Client: How does a binder grip an exposed strand edge where acidic side chains sit beside a hydrophobic patch? My target is a DUF2442 domain-containing protein from Spirochaetales.

The target sequence: MYIKDGICYAGELVPEIEVSSIKILDDGMLLVEFSTGETRLFDVTSLLGKGSAFAPLAKEENRLTAKVTHGFVSWLDGEIDIAPETLYAESFKYSKEDYA

My starting nanobody: QVQLQESGGGLVQAGGSLRLSCTTSGFSSHKLYISWFRQAPGEEREFVGEINSDGTDTRYADSVKGRFTISRDNAKNTFYLQMNSLKTEDTAVYYCARVRVRLTLRGTEPIYDPWGQGTQVTVSS

Modelled complex:
Amino acid sequence: MYIKDGICYAGELVPEIEVSSIKILDDGMLLVEFSTGETRLFDVTSLLGKGSAFAPLAKEENRLTAKVTHGFVSWLDGEIDIAPETLYAESFKYSKEDYA
Amino acid sequence: QVQLQESGGGLVQAGGSLRLSCTTSGFSSHKLYISWFRQAPGEEREFVGEINSDGTDTRYADSVKGRFTISRDNAKNTFYLQMNSLKTEDTAVYYCARVRVRLTLRGTEPIYDPWGQGTQVTVSS
Repeated sequence: MYIKDGICYAGELVPEIEVSSIKILDDGMLLVEFSTGETRLFDVTSLLGKGSAFAPLAKEENRLTAKVTHGFVSWLDGEIDIAPETLYAESFKYSKEDYA
Repeated sequence: QVQLQESGGGLVQAGGSLRLSCTTSGFSSHKLYISWFRQAPGEEREFVGEINSDGTDTRYADSVKGRFTISRDNAKNTFYLQMNSLKTEDTAVYYCARVRVRLTLRGTEPIYDPWGQGTQVTVSS
């Protein structure tokens, strides 16, 4: 359900957020650009705490497989992915000045 | 794209054994996560068992535990379901499916995609 021009529409409500691009950084970090125009920082190693299914991401070579697929971030040819709204919720605000 | 094909189904006497195969293609890594399901006529698909992406752990539904074994042969891109001590209630179409793992706000969810076309297993008394 969504509202447009003051009119409530049913049935075709779609989540607004997608991942637009990523850049793989050092130390298990991703720089993530969202469809909102926002850029945020995500620690891929945080996924290791989400369950044993994410254990392959302990290895750097597996983290380097990160890519954007239909607005999701995925690893290992799609074996592991994260929904964009979840990635947003688990990410941090990014500014180069914050790391000076 | 990943494709899956089951084979090895057929007619078998109760108490007998049968081995099903799930051949995979279109995947460049040996890190596939595979589940087996079955569906009897008029019923929902039922989980049978699965093998994790590195091949070290398996898990099984209680109804088949101790009778069924999942294994893999990476050189042949094939997964196996060894079914022993078969019962008439094991009669079903058996499917393999690739399992992906998705993290959502609700937690970790399995995604089964793609599915094979299925192979019929019929166990006679």

Consultant: It has to satisfy backbone, charge and shape together. The nanobody's CDR3 runs along that edge, with backbone hydrogen bonds from Val101 to target Glu79 and Asp81, and from Leu103 to target Asp81 and Ala83. Both side chains touch target Phe54, while binder Arg100 and Arg102 form salt bridges with target Asp81. Numbering is sequential along each chain. All structures and binding effects here are computed, with no assay behind them.

Client: Is p.Ser29Asp with p.Arg100Pro and p.Leu103Asp an upgrade?

Consultant: No, a large predicted downgrade, with no reliable pose. Proline removes the charge that pairs with target Asp81, and Asp103 offers a carboxylate where leucine meets target Phe54 and Ile82. Either could hurt, as could extra negative charge in CDR1.

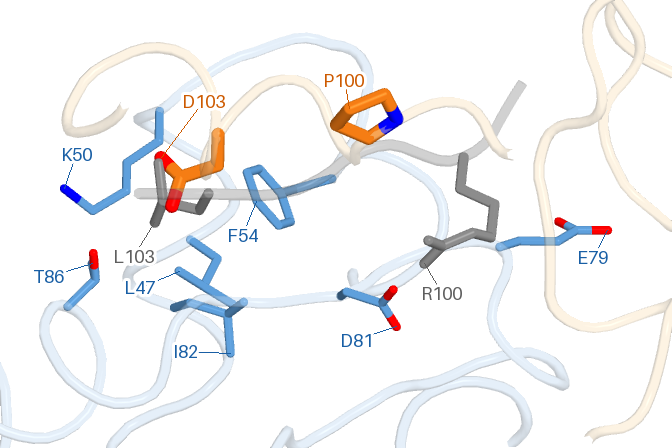
Binder p.Leu103Asp and p.Arg100Pro are shown with target Phe54, Asp81 and Ile82, with old side chains gray, new ones orange and target residues blue. The close-ups each come from a single predicted structure, whose polar contacts are dashed; the description keeps to bonds found in a majority of the models.

Client: Do p.Lys31Arg, p.Ser53Ala, p.Leu103Lys and p.Thr104Ser favour binding or disfavour it?

Consultant: They strongly disfavour it in the prediction. Binder Lys103 keeps the backbone bonds and reaches target Glu90 for a salt bridge, but lies against the target's hydrophobic Leu47, Phe54 and Ile82. Burying its charge may cost more than the bridge repays. The other substituted residues only graze the target, though they cannot be cleared.

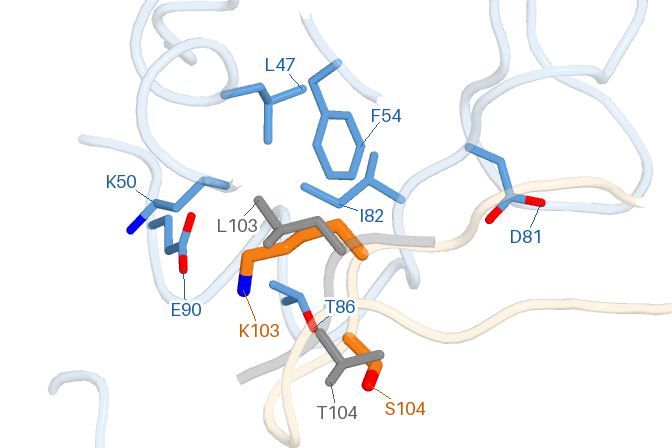
Binder p.Leu103Lys and p.Thr104Ser are shown with target Leu47, Phe54 and Glu90.

Client: Would a mutant with p.Arg102Lys, p.Leu105Tyr and p.Thr108Val bind better or worse than the start?

Consultant: Far worse, as modelled, and its placement is uncertain. Lysine keeps the charge of binder Arg102 but lacks its flat guanidinium, which may suit target Asp81. Tyrosine might also fit poorly where binder Leu105 meets target Glu85 and Thr86.

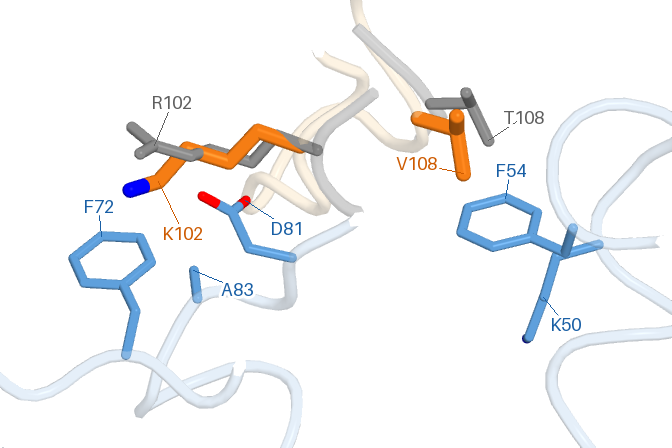
Binder p.Arg102Lys and p.Thr108Val are overlaid on the earlier pose, with target Phe54, Phe72 and Asp81.

Client: Rate p.His30Tyr, p.Lys31Leu, p.Leu103Ala and p.Glu109Leu as positive, negative or null for affinity.

Consultant: Positive, by prediction, making this the best design so far. In CDR1, Tyr30 rests against target Leu76 and Asp77, where histidine has no lasting contact. Binder Leu32 gains target Glu79 and Ile80, and binder Arg98 forms a salt bridge with Glu79. The binder's Ala103 loses target Thr86 but keeps its other contacts, while its Leu31 and Leu109 make little or no contact. Closer CDR1 packing may explain the gain, and all four substitutions carry forward.

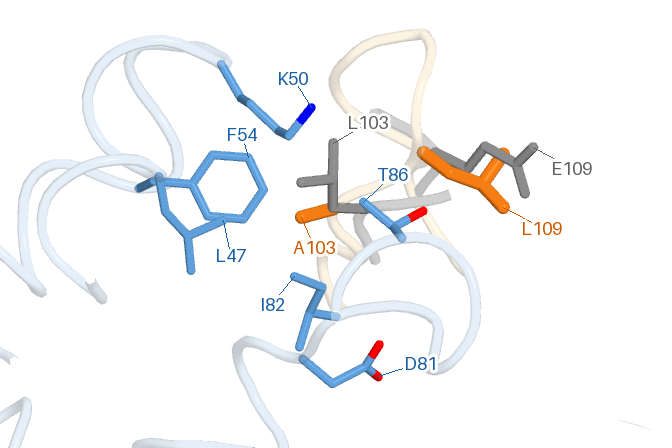
Binder p.Leu103Ala and p.Glu109Leu are shown with target Lys50, Phe54 and Ile82.

Client: Comment on whether p.Arg98Lys, p.Val101Leu, p.Ala103Lys and p.Leu105His favour binding.

Consultant: They are predicted to disfavour it. Binder Lys98 keeps the bridge to target Glu79, but Leu101 loses target Phe54, His105 loses its packing against target Thr86, and Lys103 again brings charge to the hydrophobic patch. The strand pairing survives, suggesting poorer side-chain fit.

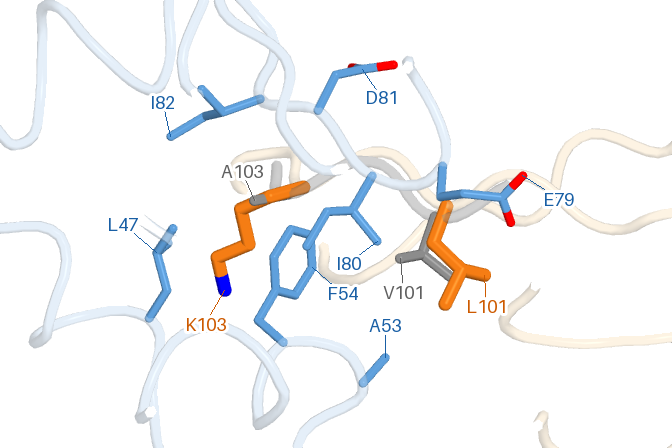
Binder p.Ala103Lys and p.Val101Leu are shown with target Ala53, Phe54 and Ile82.

Client: Is p.Tyr33Ile with p.Arg100Asn, p.Arg102Asn and p.Thr104His an upgrade?

Consultant: No, a steep computed downgrade, without a dependable pose. Short, neutral asparagines cannot replace the arginines' salt bridges to target Asp81. That is a plausible cause, though the other substitutions may contribute.

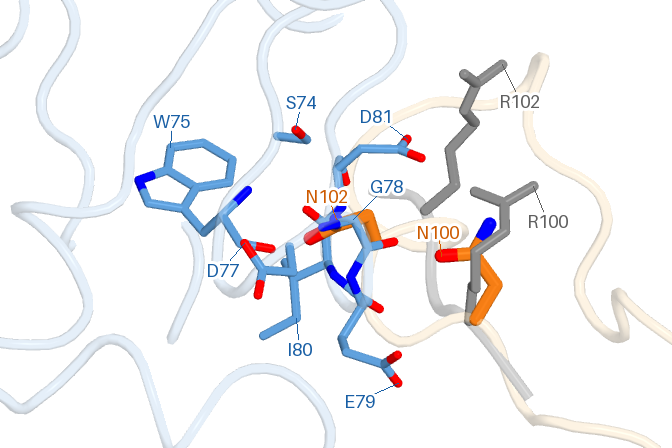
Binder p.Arg102Asn and p.Arg100Asn are overlaid on the earlier pose, with target Glu79 and Asp81.

Client: Do p.Ser28Asp, p.Arg100Lys and p.Arg102Gly favour binding or disfavour it?

Consultant: They are expected to disfavour it heavily, and no convincing complex emerges. Binder Ser28 hydrogen-bonds to target Asp77, which an aspartate would probably repel. Binder Gly102 removes a side chain that pairs with target Asp81, and Lys100 may be an imperfect stand-in for arginine.

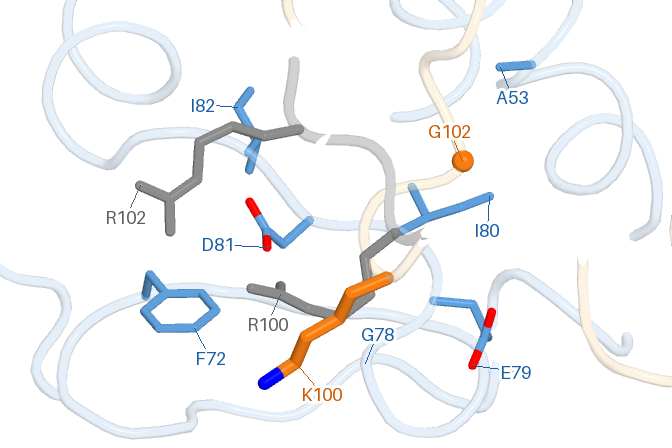
Binder p.Arg102Gly and p.Arg100Lys are overlaid on the earlier pose, with target Glu79 and Asp81.

Client: Would a mutant with p.Ser28Pro, p.Val101Ala and p.Ala103Gly bind the target better or worse than the best design so far?

Consultant: Far worse, the prediction says, and the pose is different. Binder residues 101 and 103 abandon the strand pairing for target Ser46 and Glu90 respectively, and Pro28 loses target Asp77. Backbone bonds need no side chain in principle, but hydrophobic packing probably holds this stretch in register.

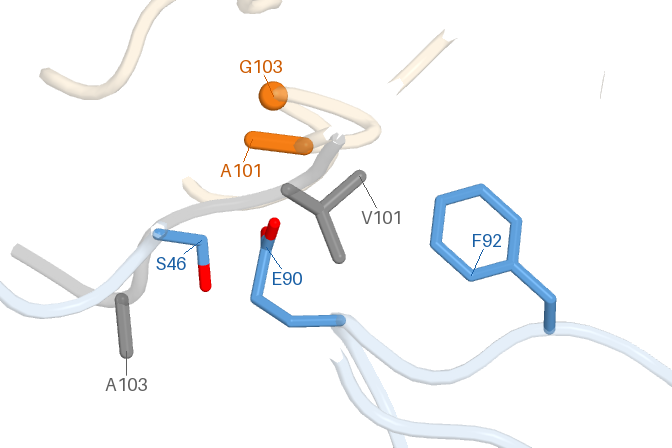
Binder p.Ala103Gly and p.Val101Ala are shown with target Ser46 and Glu90, the old binder overlaid on the new pose.

Client: Rate p.Arg102Ile, p.Ala103Trp and p.Gly107Tyr for affinity.

Consultant: Strongly negative, as computed. With no trustworthy pose, I can only infer that isoleucine forfeits a salt bridge to target Asp81 and that the new aromatic rings crowd the area around target Lys50.

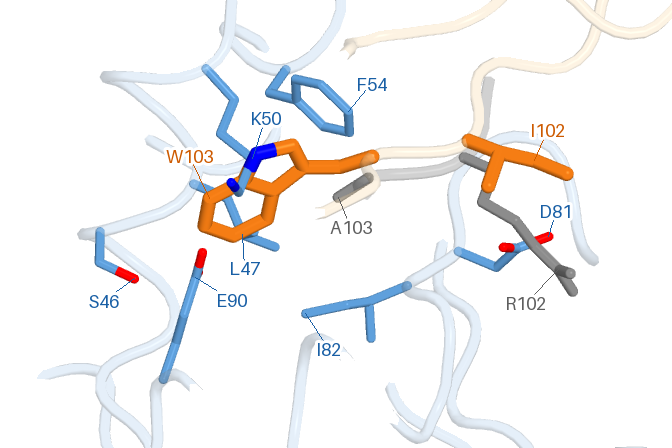
Binder p.Ala103Trp and p.Arg102Ile are overlaid on the earlier pose, with target Lys50, Phe54 and Asp81.

Client: Comment on whether p.Asp54Ser, p.Thr56Ser and p.Val99Ala favour binding.

Consultant: They favour it in the model, and all three join the best design so far. Their own contacts don't explain why: the CDR2 serines make no stable contact, and Ala99, like valine, only brushes target Glu79. The effect may be indirect. Binder Tyr30 gains target Thr65, Leu32 gains target Leu76, and Tyr33 hydrogen-bonds to the backbone of target Ala53, although Val101 loses target Ile80.

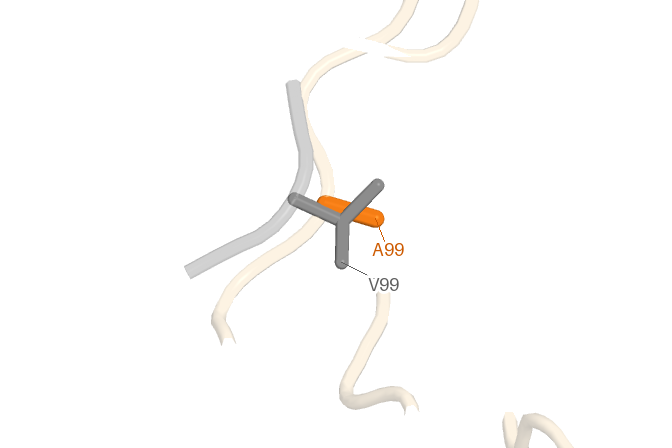
Binder p.Val99Ala is shown with no target residue near enough to draw.

Client: Is p.Ser28Thr with p.Leu31Val and p.Thr108Tyr an upgrade?

Consultant: No, a large modelled downgrade. Binder Tyr108 still touches target Phe54 but loses threonine's hydrogen bond to the target's Lys50 backbone. In CDR1, Thr28 presses against target Asp77, while Tyr30 loses target Asp77 and Thr65, and Leu32 loses target Pro56. Disturbed CDR1 packing or bulk at 108 could be responsible.

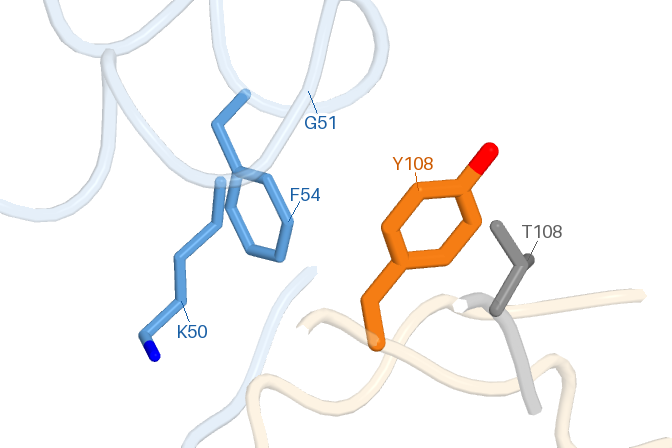
Binder p.Thr108Tyr is shown with target Lys50, Gly51 and Phe54, the old binder overlaid on the new pose.

Client: Do p.Ser28Phe, p.Val101Ile and p.Thr104Asn favour binding or disfavour it?

Consultant: They sharply disfavour predicted binding. Each new residue keeps its predecessor's contacts, so those explain little. However, binder Tyr30 loses target Thr65 and Leu32 loses target Pro56 and Leu76, suggesting that CDR1 sits less snugly.

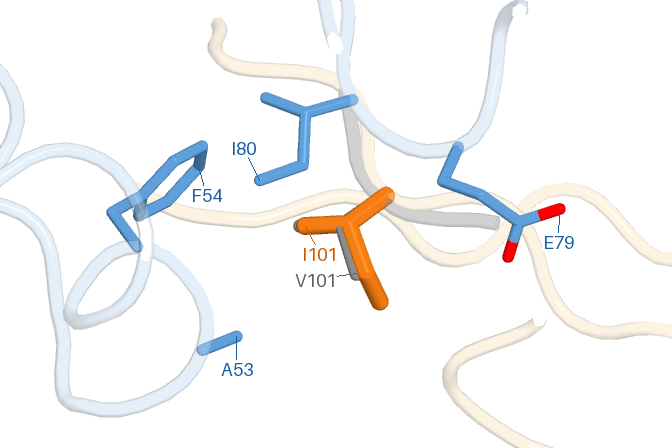
Binder p.Val101Ile is shown with target Ala53, Phe54 and Ile80.

Client: Would a mutant with p.Ala103Leu, p.Thr104Ile and p.Thr108Val bind better or worse?

Consultant: Neither; it is predicted to be about the same, and it is not carried forward. Binder Leu103 adds contact with target Thr86, while Ile104 and Val108 lose hydrogen bonds to target Lys50 and CDR1 sheds some contact. Gains and losses may cancel. Leucine, at least, seems to fit at 103.

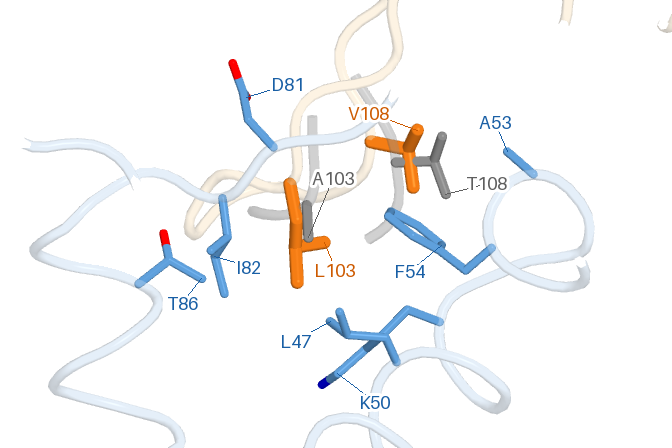
Binder p.Ala103Leu and p.Thr108Val are shown with target Lys50, Phe54 and Thr86.

Client: Rate p.Ser29Lys with p.Thr108Val for affinity.

Consultant: Positive, according to the prediction, and both enter the best design so far. Binder Val108 swaps threonine's hydroxyl for a methyl, giving up the bond to target Lys50 but staying on target Phe54, and Val101 regains target Ile80. A nonpolar neighbour may suit that aromatic ring. Binder Lys29 has no persistent contact, though its charge could complement the acidic surface, so neither substitution gets sole credit.

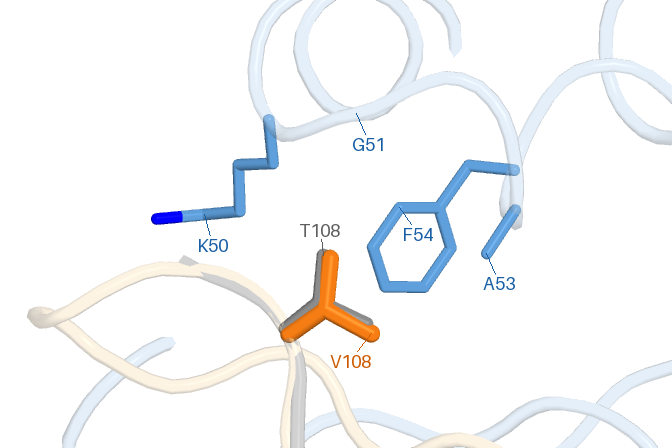
Binder p.Thr108Val is shown with target Lys50, Ala53 and Phe54.

Client: Comment on whether p.Lys29Tyr, p.Leu31Ile, p.Asn52Asp and p.Ala103Leu favour binding.

Consultant: They disfavour it, as modelled. Binder Tyr29 takes over target Thr65, Leu76 and Asp77, exactly the surface Tyr30 loses, so the new ring displaces its neighbour. Binder Leu103 reaches target Thr86 as before, while Ile31 and Asp52 make little or no contact. The tyrosine exchange may be the costly part.

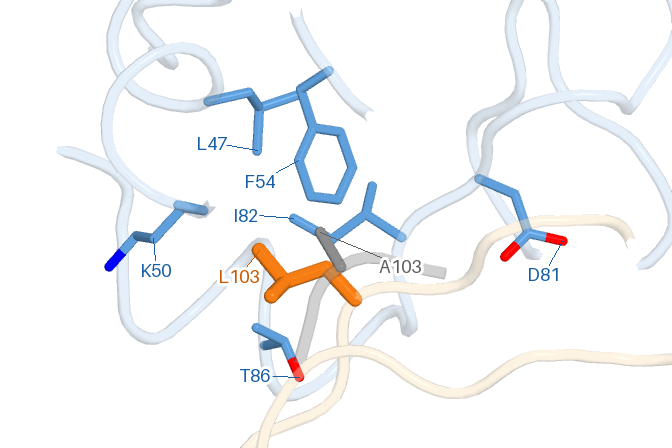
Binder p.Ala103Leu is shown with target Phe54, Ile82 and Thr86.

Client: Is p.Leu31Gln with p.Leu32Val and p.Ala103Gln an upgrade?

Consultant: No, a major predicted downgrade. The shorter binder Val32 loses target Pro56, Leu76 and Ile80, along with the backbone bond to target Glu79. Binder Gln103 keeps the strand pairing but sets a polar amide among target Leu47, Phe54 and Ile82. Both plausibly spoil the hydrophobic fit.

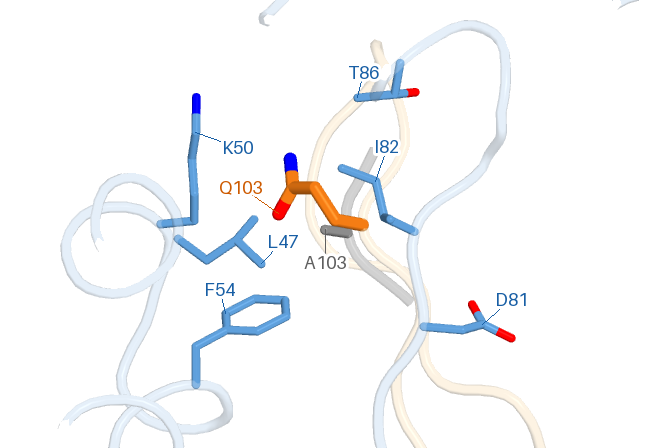
Binder p.Ala103Gln is shown with target Leu47, Phe54 and Ile82.

Client: Do p.Ser28Val, p.Tyr30Phe, p.Val101Tyr and p.Ala103Phe favour binding or disfavour it?

Consultant: They are computed to disfavour it. Binder Phe30 keeps tyrosine's contacts, and Phe103 extends to target Leu47, Thr86 and Glu90. But Tyr101 loses target Phe54 and Ile80, and Val28 leaves target Asp77. Wider contact at 103 apparently does not compensate, and may itself crowd the loop.

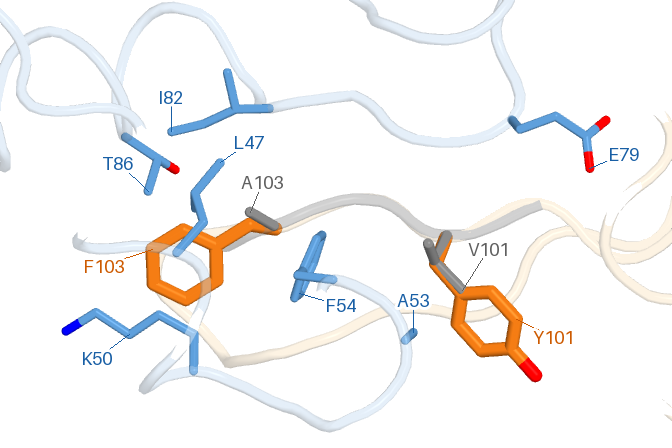
Binder p.Ala103Phe and p.Val101Tyr are shown with target Leu47, Ala53 and Phe54.

Client: Would a mutant with p.Ser28Met and p.Thr104Ile bind better or worse?

Consultant: Far worse, by prediction, with a shifted pose. Binder Met28 loses target Asp77, Leu32 loses target Leu76, and Tyr33 loses its bond to target Ala53. Binder Ile104 keeps the backbone bond to target Lys50 and also appears in the earlier neutral mutant, so suspicion falls more on methionine.

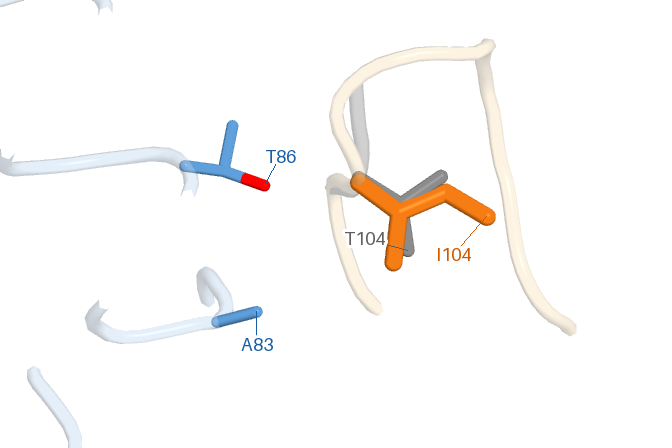
Binder p.Thr104Ile is shown with target Ala83 and Thr86.

Client: Rate p.Ser28Thr, p.Tyr30His and p.Tyr33Phe for affinity.

Consultant: Negative, as predicted. Binder Thr28 hydrogen-bonds to target Asp77, but the smaller His30 no longer reaches target Thr65, and Phe33 lacks the hydroxyl that bonds to the target's Ala53 backbone. Binder Leu32 also loses target Leu76. These losses seem to outweigh the new bond.

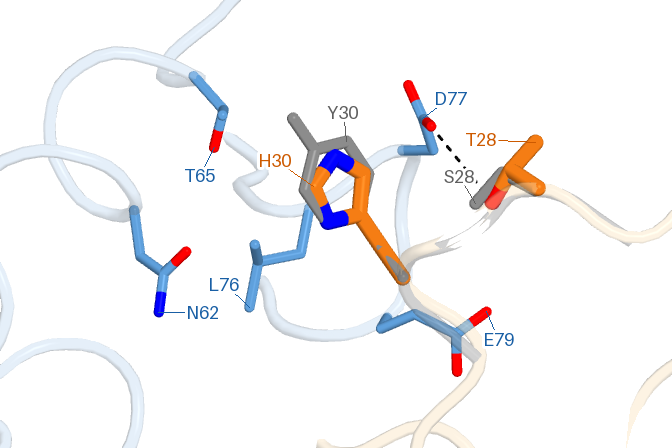
Binder p.Tyr30His and p.Ser28Thr are shown with target Thr65, Leu76 and Asp77.

Client: Which design is best overall?

Consultant: The one combining p.Ser29Lys, p.His30Tyr, p.Lys31Leu, p.Asp54Ser, p.Thr56Ser, p.Val99Ala, p.Leu103Ala, p.Thr108Val and p.Glu109Leu. It is predicted to bind far better than the start, with a confidently modelled interface.

Its sequence: QVQLQESGGGLVQAGGSLRLSCTTSGFSKYLLYISWFRQAPGEEREFVGEINSSGSDTRYADSVKGRFTISRDNAKNTFYLQMNSLKTEDTAVYYCARARVRATLRGVLPIYDPWGQGTQVTVSS

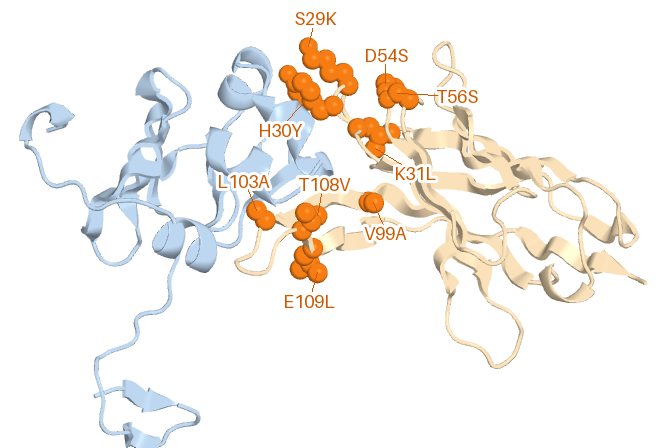
The whole final complex is shown with the target pale blue, the binder pale orange and side chains that differ from the start as orange spheres.

Client: What does this target want from a binder?

Consultant: The predictions favour a CDR3 whose backbone pairs with target Glu79, Asp81 and Ala83 and whose side chains alternate between charged and nonpolar. Binder Arg100 and Arg102 meet target Asp81, supported by Arg98 at target Glu79. Valine at 101, alanine or leucine at 103, and valine at 108 cover the patch around target Phe54, while the backbones of binder Thr104 and Leu105 bond to target Lys50 and Thr86.

In CDR1, they favour a small serine at 28 beside target Asp77, tyrosine at 30 across target Thr65, Leu76 and Asp77, leucine at 32 reaching target Pro56 and Ile80, and the Tyr33 hydroxyl at the target's Ala53 backbone.

Because the substitutions come in groups, rules for single positions remain inferences. Still, the predictions weigh against replacing the binder's Ser28 or those arginines, shortening its Leu32, resizing its Val101, or putting glycine or a charged, polar or aromatic side chain at 103. They also warn against gaining a contact at the expense of a well-seated neighbour.